# Mutations in a helical minibinder against a Devosia hemerythrin domain-containing protein

The binder covered a largely helical surface of its target, a hemerythrin domain-containing protein from Devosia. This surface combined a nonpolar patch, rich in leucine and alanine, with several charged residues.

Target sequence: MPRPDPATVHQVALDHQALLLLCDLLESVADRLPHDLDRAECLILGRALAPMLHRIRQHEEQVLFPALLGWGAVLPDIVETIDRLRLEHQVDGCYAEDVEDMLRSYGESRPNLAPDAAGFMLRGFFESLRRHVAFERQLLVPLFELTAEGRRGERS

Starting binder, 75 residues: DDKEDEYKKIKDKFEKLKKKIRKQIKQARKKLDEDEDDEEEKARTKLQIHAAKMLLKVFEDEEEEFDEEFKEEEQ

In silico complex, binder last:
Amino acid sequence: MPRPDPATVHQVALDHQALLLLCDLLESVADRLPHDLDRAECLILGRALAPMLHRIRQHEEQVLFPALLGWGAVLPDIVETIDRLRLEHQVDGCYAEDVEDMLRSYGESRPNLAPDAAGFMLRGFFESLRRHVAFERQLLVPLFELTAEGRRGERS
Amino acid sequence: DDKEDEYKKIKDKFEKLKKKIRKQIKQARKKLDEDEDDEEEKARTKLQIHAAKMLLKVFEDEEEEFDEEFKEEEQ
């Protein structure tokens, strides 16, 4: 089976960077709770979460994961790994719905959680996303080394 | 009345967030225009620009949807 298309790997890298930018914005909100919160920013970020995550999840599950399964050569236990990543997408999706509801509630001045709980929710969420991105990047390292950099191992 | 004030506040914040992202893109483009030998850093900067454009597009689409929702409430 052929290796994943370089364009597929590039799109995943784009998605990861965009997701990390969103995480930085969410962290800024968490850092400003409870006293320096910008309600309009909460509404905007709450609206942006679902479109971002849906796009990234859809590309990974419909394009990346099938390509990795077909290739197979890089990872021991690739089927189990992809099953785990699909589960992480589902868990993060449910978490994102709660985050969206909380951000909307703060933006509408009807908070559904106390500030401490909202802060813990935000931090748990964006750190979960950061860990997910880091893991997928480790999964993709052999693809980058096989196509772009054949000499890195020669230095050792 | 309170809805009009809230709408204006949210529109102003959309613009501020978009300007912040556009400023990051502009700064990254200036970095690419520098005469540098580091092809890995250039590739990383290009990736950052494209990712920032993706986020900007999401904000633009959500702003459009927000505007449509406000118009529907006015009717």

Helix 1 of the binder lay against the target around Ala40 and Ile44, while helix 2 extended from target Leu14 to Arg47. All structures and changes in binding were computed, and none was checked experimentally. Each design was built on and compared with the best so far, called the reference, which was initially the starting binder.

## 1. F14L

Incorporating F14L was predicted to reduce affinity. Binder Phe14, in helix 1, rested against target Ile44, and leucine kept that contact. The aromatic ring may have covered Ile44 more fully, although the contacts alone did not explain the loss. Phe14 was retained.

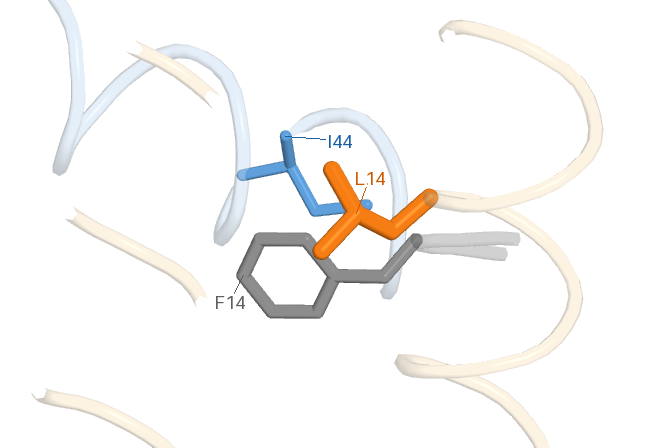
F14L is shown beside target Ile44, with the old side chain gray, the new one orange and the target residue blue. These views use one predicted model apiece and draw its polar contacts as dashes; only those that persist from model to model count as bonds in the text.

## 2. K9W, K13W and E62R

Together, K9W, K13W and E62R were expected to lower affinity sharply. Binder Lys9 had only grazed target Ala40, but Lys13 and Glu62 had formed salt bridges with target Asp38 and Arg47, respectively. The variant could not be placed reliably on the target. Crowding by the tryptophans and repulsion from Arg47 were both plausible causes. The reference was unchanged.

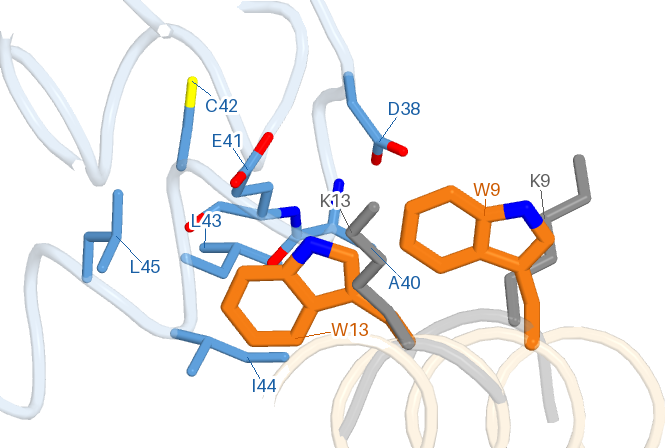
K13W and K9W are overlaid on the earlier pose near target Asp38, Ala40, Glu41 and Ile44.

## 3. F14Y, V58A and E62V

Binding was modelled for the F14Y, V58A, E62V variant, and the result was a large loss. Binder Phe14 had contacted target Ile44, Val58 had met target Ala48, and Glu62 had paired with target Arg47. No dependable complex emerged. Reduced nonpolar contact and the missing charge may both have contributed, and all three mutations were dropped.

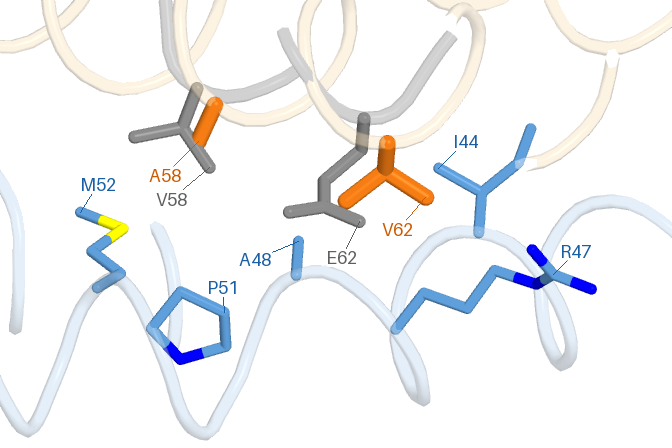
E62V and V58A are shown with target Arg47, Ala48, Pro51 and Met52.

## 4. I10Y, E40Q and F59I

The I10Y, E40Q, F59I variant was predicted to be strongly affinity-lowering and was discarded. Binder Ile10 had lain against target Leu43 and Ile44, and Phe59 against target Leu25, Ile44, Leu45 and Ala48, whereas Glu40 had no stable partner. The new binding mode was uncertain, but reshaping two nonpolar contacts probably mattered more than neutralizing Glu40.

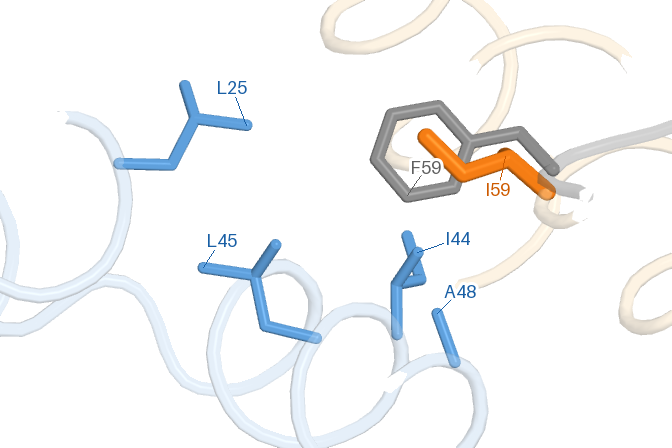
F59I is shown among target Leu25, Ile44, Leu45 and Ala48.

## 5. V58L

Incorporating V58L was predicted to boost affinity. Binder Val58, in helix 2, contacted target Ala48, and the longer leucine also reached Met52. Nearby, binder Leu55 exchanged target Met52 for Leu21, and binder Met54 lost contact with target Arg55. The extra carbon probably filled this nonpolar part of the interface better. This design became the reference.

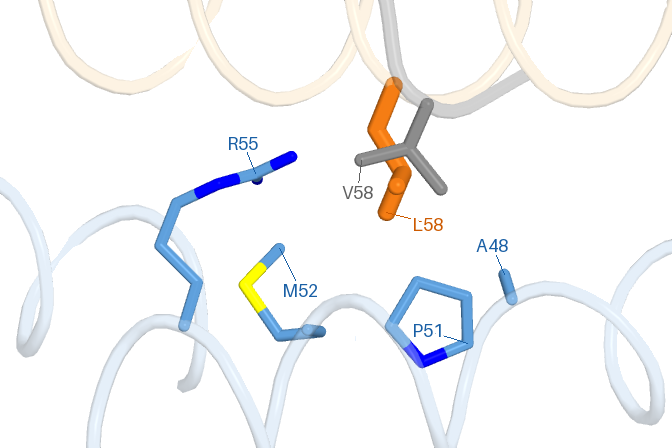
V58L is shown with target Ala48, Pro51, Met52 and Arg55.

## 6. F59N

F59N in the binder was expected to lower affinity greatly. The phenylalanine ring had spanned target Leu25, Ile44, Leu45 and Ala48, and the variant had no reliable bound position. A small, polar asparagine would cover less of this patch and find no side chain there to hydrogen-bond with. This single mutation pointed to Phe59 as a hydrophobic anchor, and Phe59 was kept.

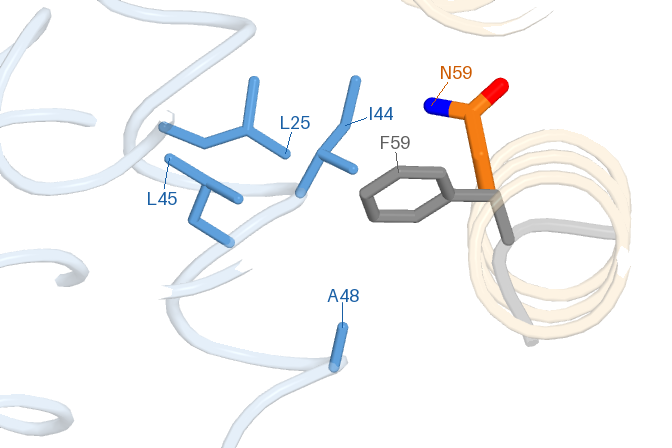
F59N is shown facing target Leu25, Ile44, Leu45 and Ala48.

## 7. K13Y, Q24W and F66E

For the K13Y, Q24W, F66E variant, computed binding fell far below the reference, which was retained. Binder Lys13 had paired with target Asp38, Gln24 had brushed target Leu21, and Phe66 had leaned on target Arg47. Without a trustworthy model of the new complex, the effects of added bulk in helix 1 and a lost ring in helix 2 could not be separated.

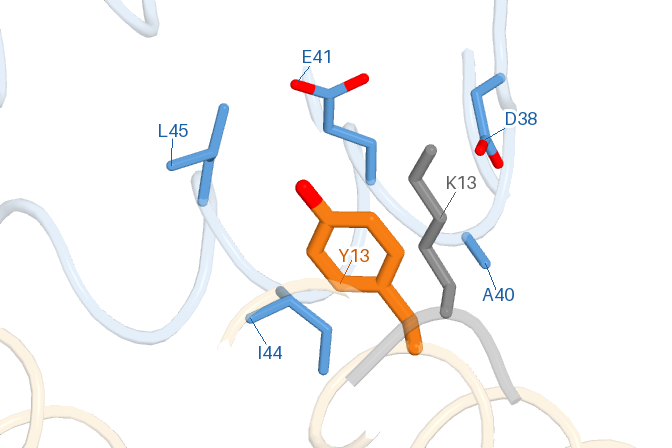
K13Y is shown with target Asp38, Ala40, Glu41 and Ile44.

## 8. I10L, E39Q and A52P

The I10L, E39Q, A52P variant was predicted to be strongly affinity-lowering. Binder Ile10 had contacted target Ala40, Leu43 and Ile44, while Glu39 had no lasting contact and Ala52 only skimmed target Leu21. The variant's placement was unresolved. Proline lacks the backbone hydrogen that helices use for hydrogen bonding, so it may have distorted helix 2. None of these mutations was kept.

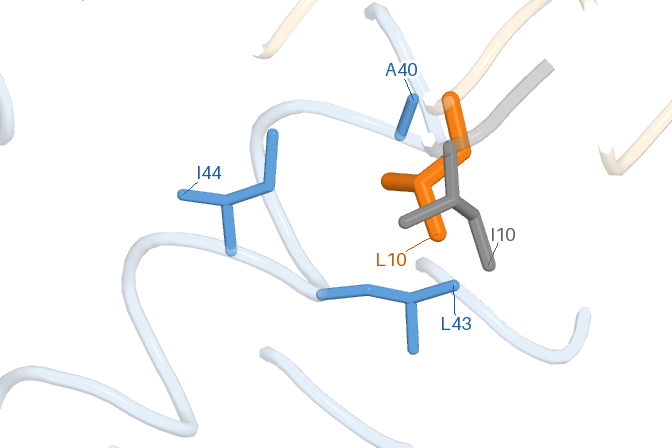
I10L is shown beside target Ala40, Leu43 and Ile44.

## 9. F14M, K20A and E69P

Incorporating F14M, K20A and E69P was predicted to reduce affinity severely. The mutations removed the binder's ring beside target Ile44, a lysine marginally touching target Leu25, and a glutamate paired with target Arg47. Proline may also have disturbed the end of helix 2, but the complex was too uncertain to show new contacts. The reference stood.

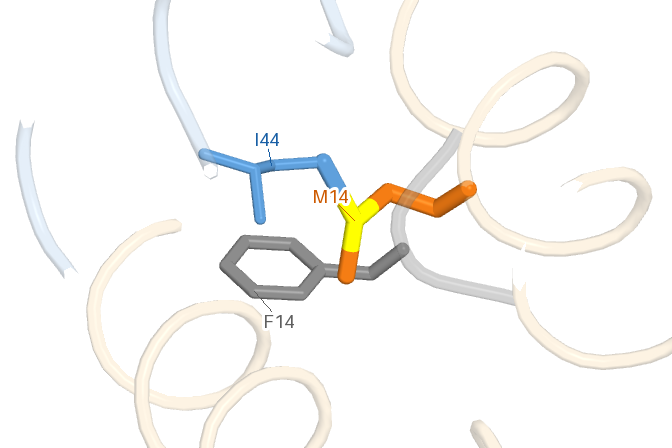
F14M is shown next to target Ile44.

## 10. E6N, K13A and E69L

E6N, K13A and E69L in the binder were expected to lower affinity substantially. They eliminated salt bridges to target Arg39, Asp38 and Arg47, respectively, and binder Ala13 reached only target Ala40. Binder Lys16 took over the pairing with Asp38, but Ile10, Gln48 and Met54 lost their respective contacts with target Ile44, Gln17 and Ala18. The combined loss of charge pairing and packing probably explained the result, and the design was set aside.

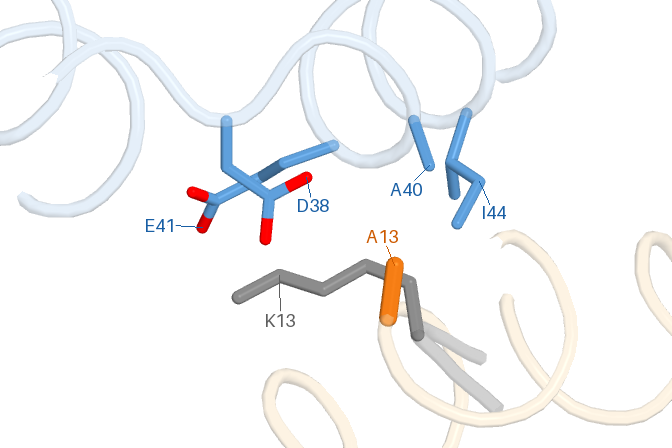
K13A is shown with target Asp38, Ala40, Glu41 and Ile44.

## 11. L47I, Q48M and A51G

Binding was modelled for the L47I, Q48M, A51G variant, and the result was a gain over the reference. In binder helix 2, Ile47 kept target Ala13 and Leu14 but lost Gln17, and Met48 gave up glutamine's hydrogen bond to Gln17. Gly51 only grazed the surface where alanine had met target Gln17 and Ala18. These thinner contacts did not explain the gain, although glycine might have let the helix settle differently. All three mutations were carried forward.

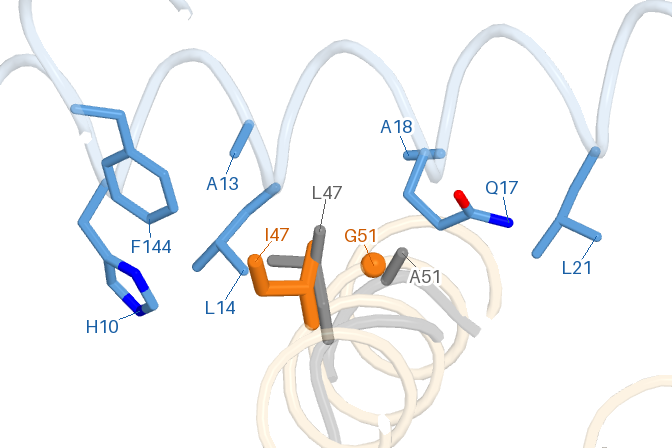
L47I and A51G are shown with target Ala13, Leu14, Gln17, Ala18 and Leu21.

## 12. K13I, Q24N and E65Q

The K13I, Q24N, E65Q variant was predicted to be strongly affinity-lowering and was not adopted. Binder Ile13 still contacted target Asp38, Ala40, Glu41 and Ile44, but without the salt bridge, while positions 24 and 65 remained peripheral. Binder Ile10 lost target Leu43, and Lys20 came near the like-charged target Arg32. That repulsion and a branched side chain at position 13 may have outweighed new contacts from binder Leu17 and Leu55 to target Leu25 and Ala18.

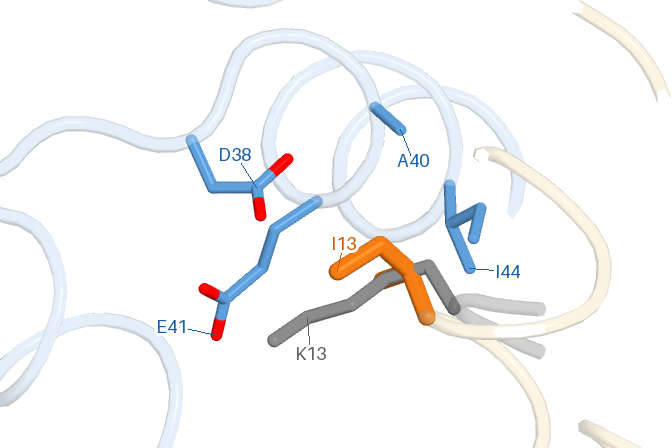
K13I is shown against target Asp38, Ala40, Glu41 and Ile44.

## 13. K42R, K46S and M54I

Incorporating K42R, K46S and M54I was predicted to boost affinity. Binder Met54 had contacted target Leu14, Asp15 and Arg55, and isoleucine traded Asp15 for Ala18, a better match for a nonpolar side chain. Binder Ile47 also regained target Gln17. Positions 42 and 46 made no persistent contact before or after, so repacking was a plausible explanation, though no mutation was tested alone. This design became the reference.

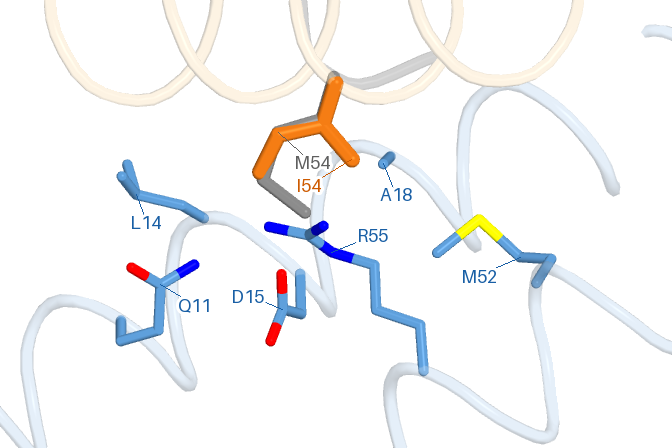
M54I is shown with target Leu14, Asp15, Ala18 and Arg55.

## 14. K13M, E39G and A43L

K13M, E39G and A43L in the binder were expected to leave affinity about the same, so the reference was kept. Binder Met13 retained target Ala40, Glu41 and Ile44 but lost Asp38. Binder Gly39 stayed clear of the target, and the new leucine brushed target His10. Elsewhere, binder Glu6 lost its salt bridge to target Arg39 and Ile10 lost target Leu43, while Leu17 and Ile47 gained target Leu25 and His10. A long, unbranched methionine and the added packing may have offset the missing charge pairs.

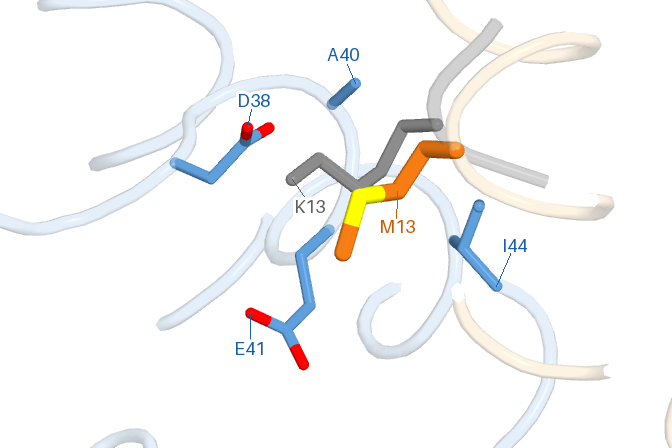
K13M is shown beside target Asp38, Ala40, Glu41 and Ile44.

## 15. F14W, L17D and A52Y

For the F14W, L17D, A52Y variant, modelled binding showed a large loss. Binder Phe14 and Leu17 had both covered target Ile44, and Ala52 had lightly touched target Leu21. No convincing bound arrangement was found. Aspartate would be costly to bury against Ile44, and the larger rings may have crowded the interface. The reference was unchanged.

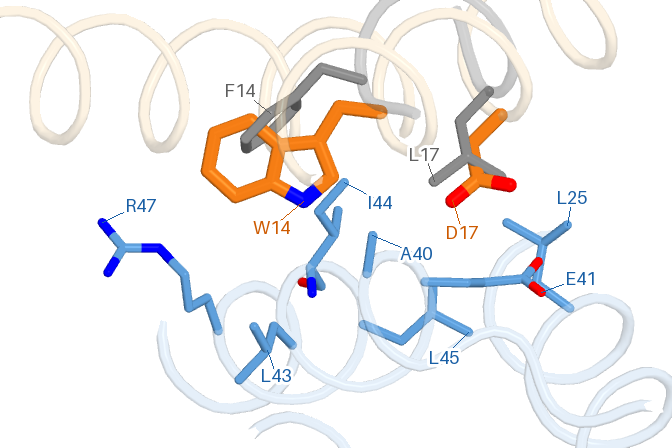
L17D and F14W are overlaid on the earlier pose near target Leu25, Glu41, Ile44 and Leu45.

## 16. I54V, L55K and E62D

The I54V, L55K, E62D variant was predicted to be strongly affinity-lowering and was discarded. Binder Ile54 had met target Leu14, Ala18 and Arg55, Leu55 had rested on target Leu21 and Leu22, and Glu62 had paired with target Arg47. The new contacts could not be established. A charged lysine probably suited the leucine patch poorly, and the two shorter side chains may have lacked reach.

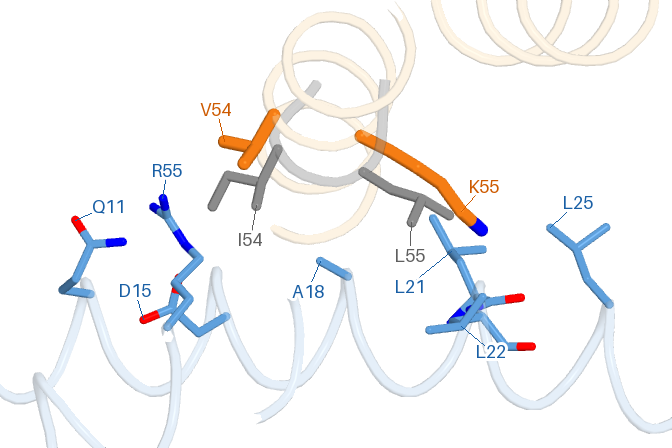
I54V and L55K are overlaid on the earlier pose near target Ala18, Leu21, Leu22 and Arg55.

## Final design and target preferences

Design 13 was the best overall and was predicted to bind far better than the starting binder. It carried K42R, K46S, L47I, Q48M, A51G, M54I and V58L, all in helix 2.

Final sequence: DDKEDEYKKIKDKFEKLKKKIRKQIKQARKKLDEDEDDEEERARTSIMIHGAKILLKLFEDEEEEFDEEFKEEEQ

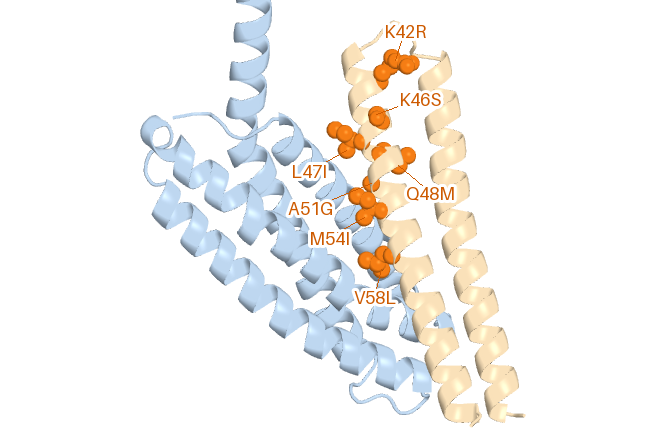
The final complex is shown with the target pale blue, the binder pale orange and the side chains that differ from the start as orange spheres.

The predictions favored a nonpolar core on the binder. Single mutations supported phenylalanine at position 59 over target Leu25, Ile44, Leu45 and Ala48, phenylalanine at 14 against target Ile44, and leucine at 58 reaching target Met52. Combined mutations gave less direct support to binder Ile10 and Leu17 around target Ile44, Leu55 on target Leu21 and Leu22, and Ile47 and Ile54 around target Leu14.

Around this core, the favored designs kept binder Glu62 and Glu69 paired with target Arg47. They also had a long, unbranched side chain at position 13, where lysine paired with target Asp38 but methionine was tolerated in one combination. The predictions argued against polar or charged residues on the nonpolar patch and, less directly, against prolines in helix 2, added aromatic bulk in helix 1 and the loss of salt bridges to target Arg47.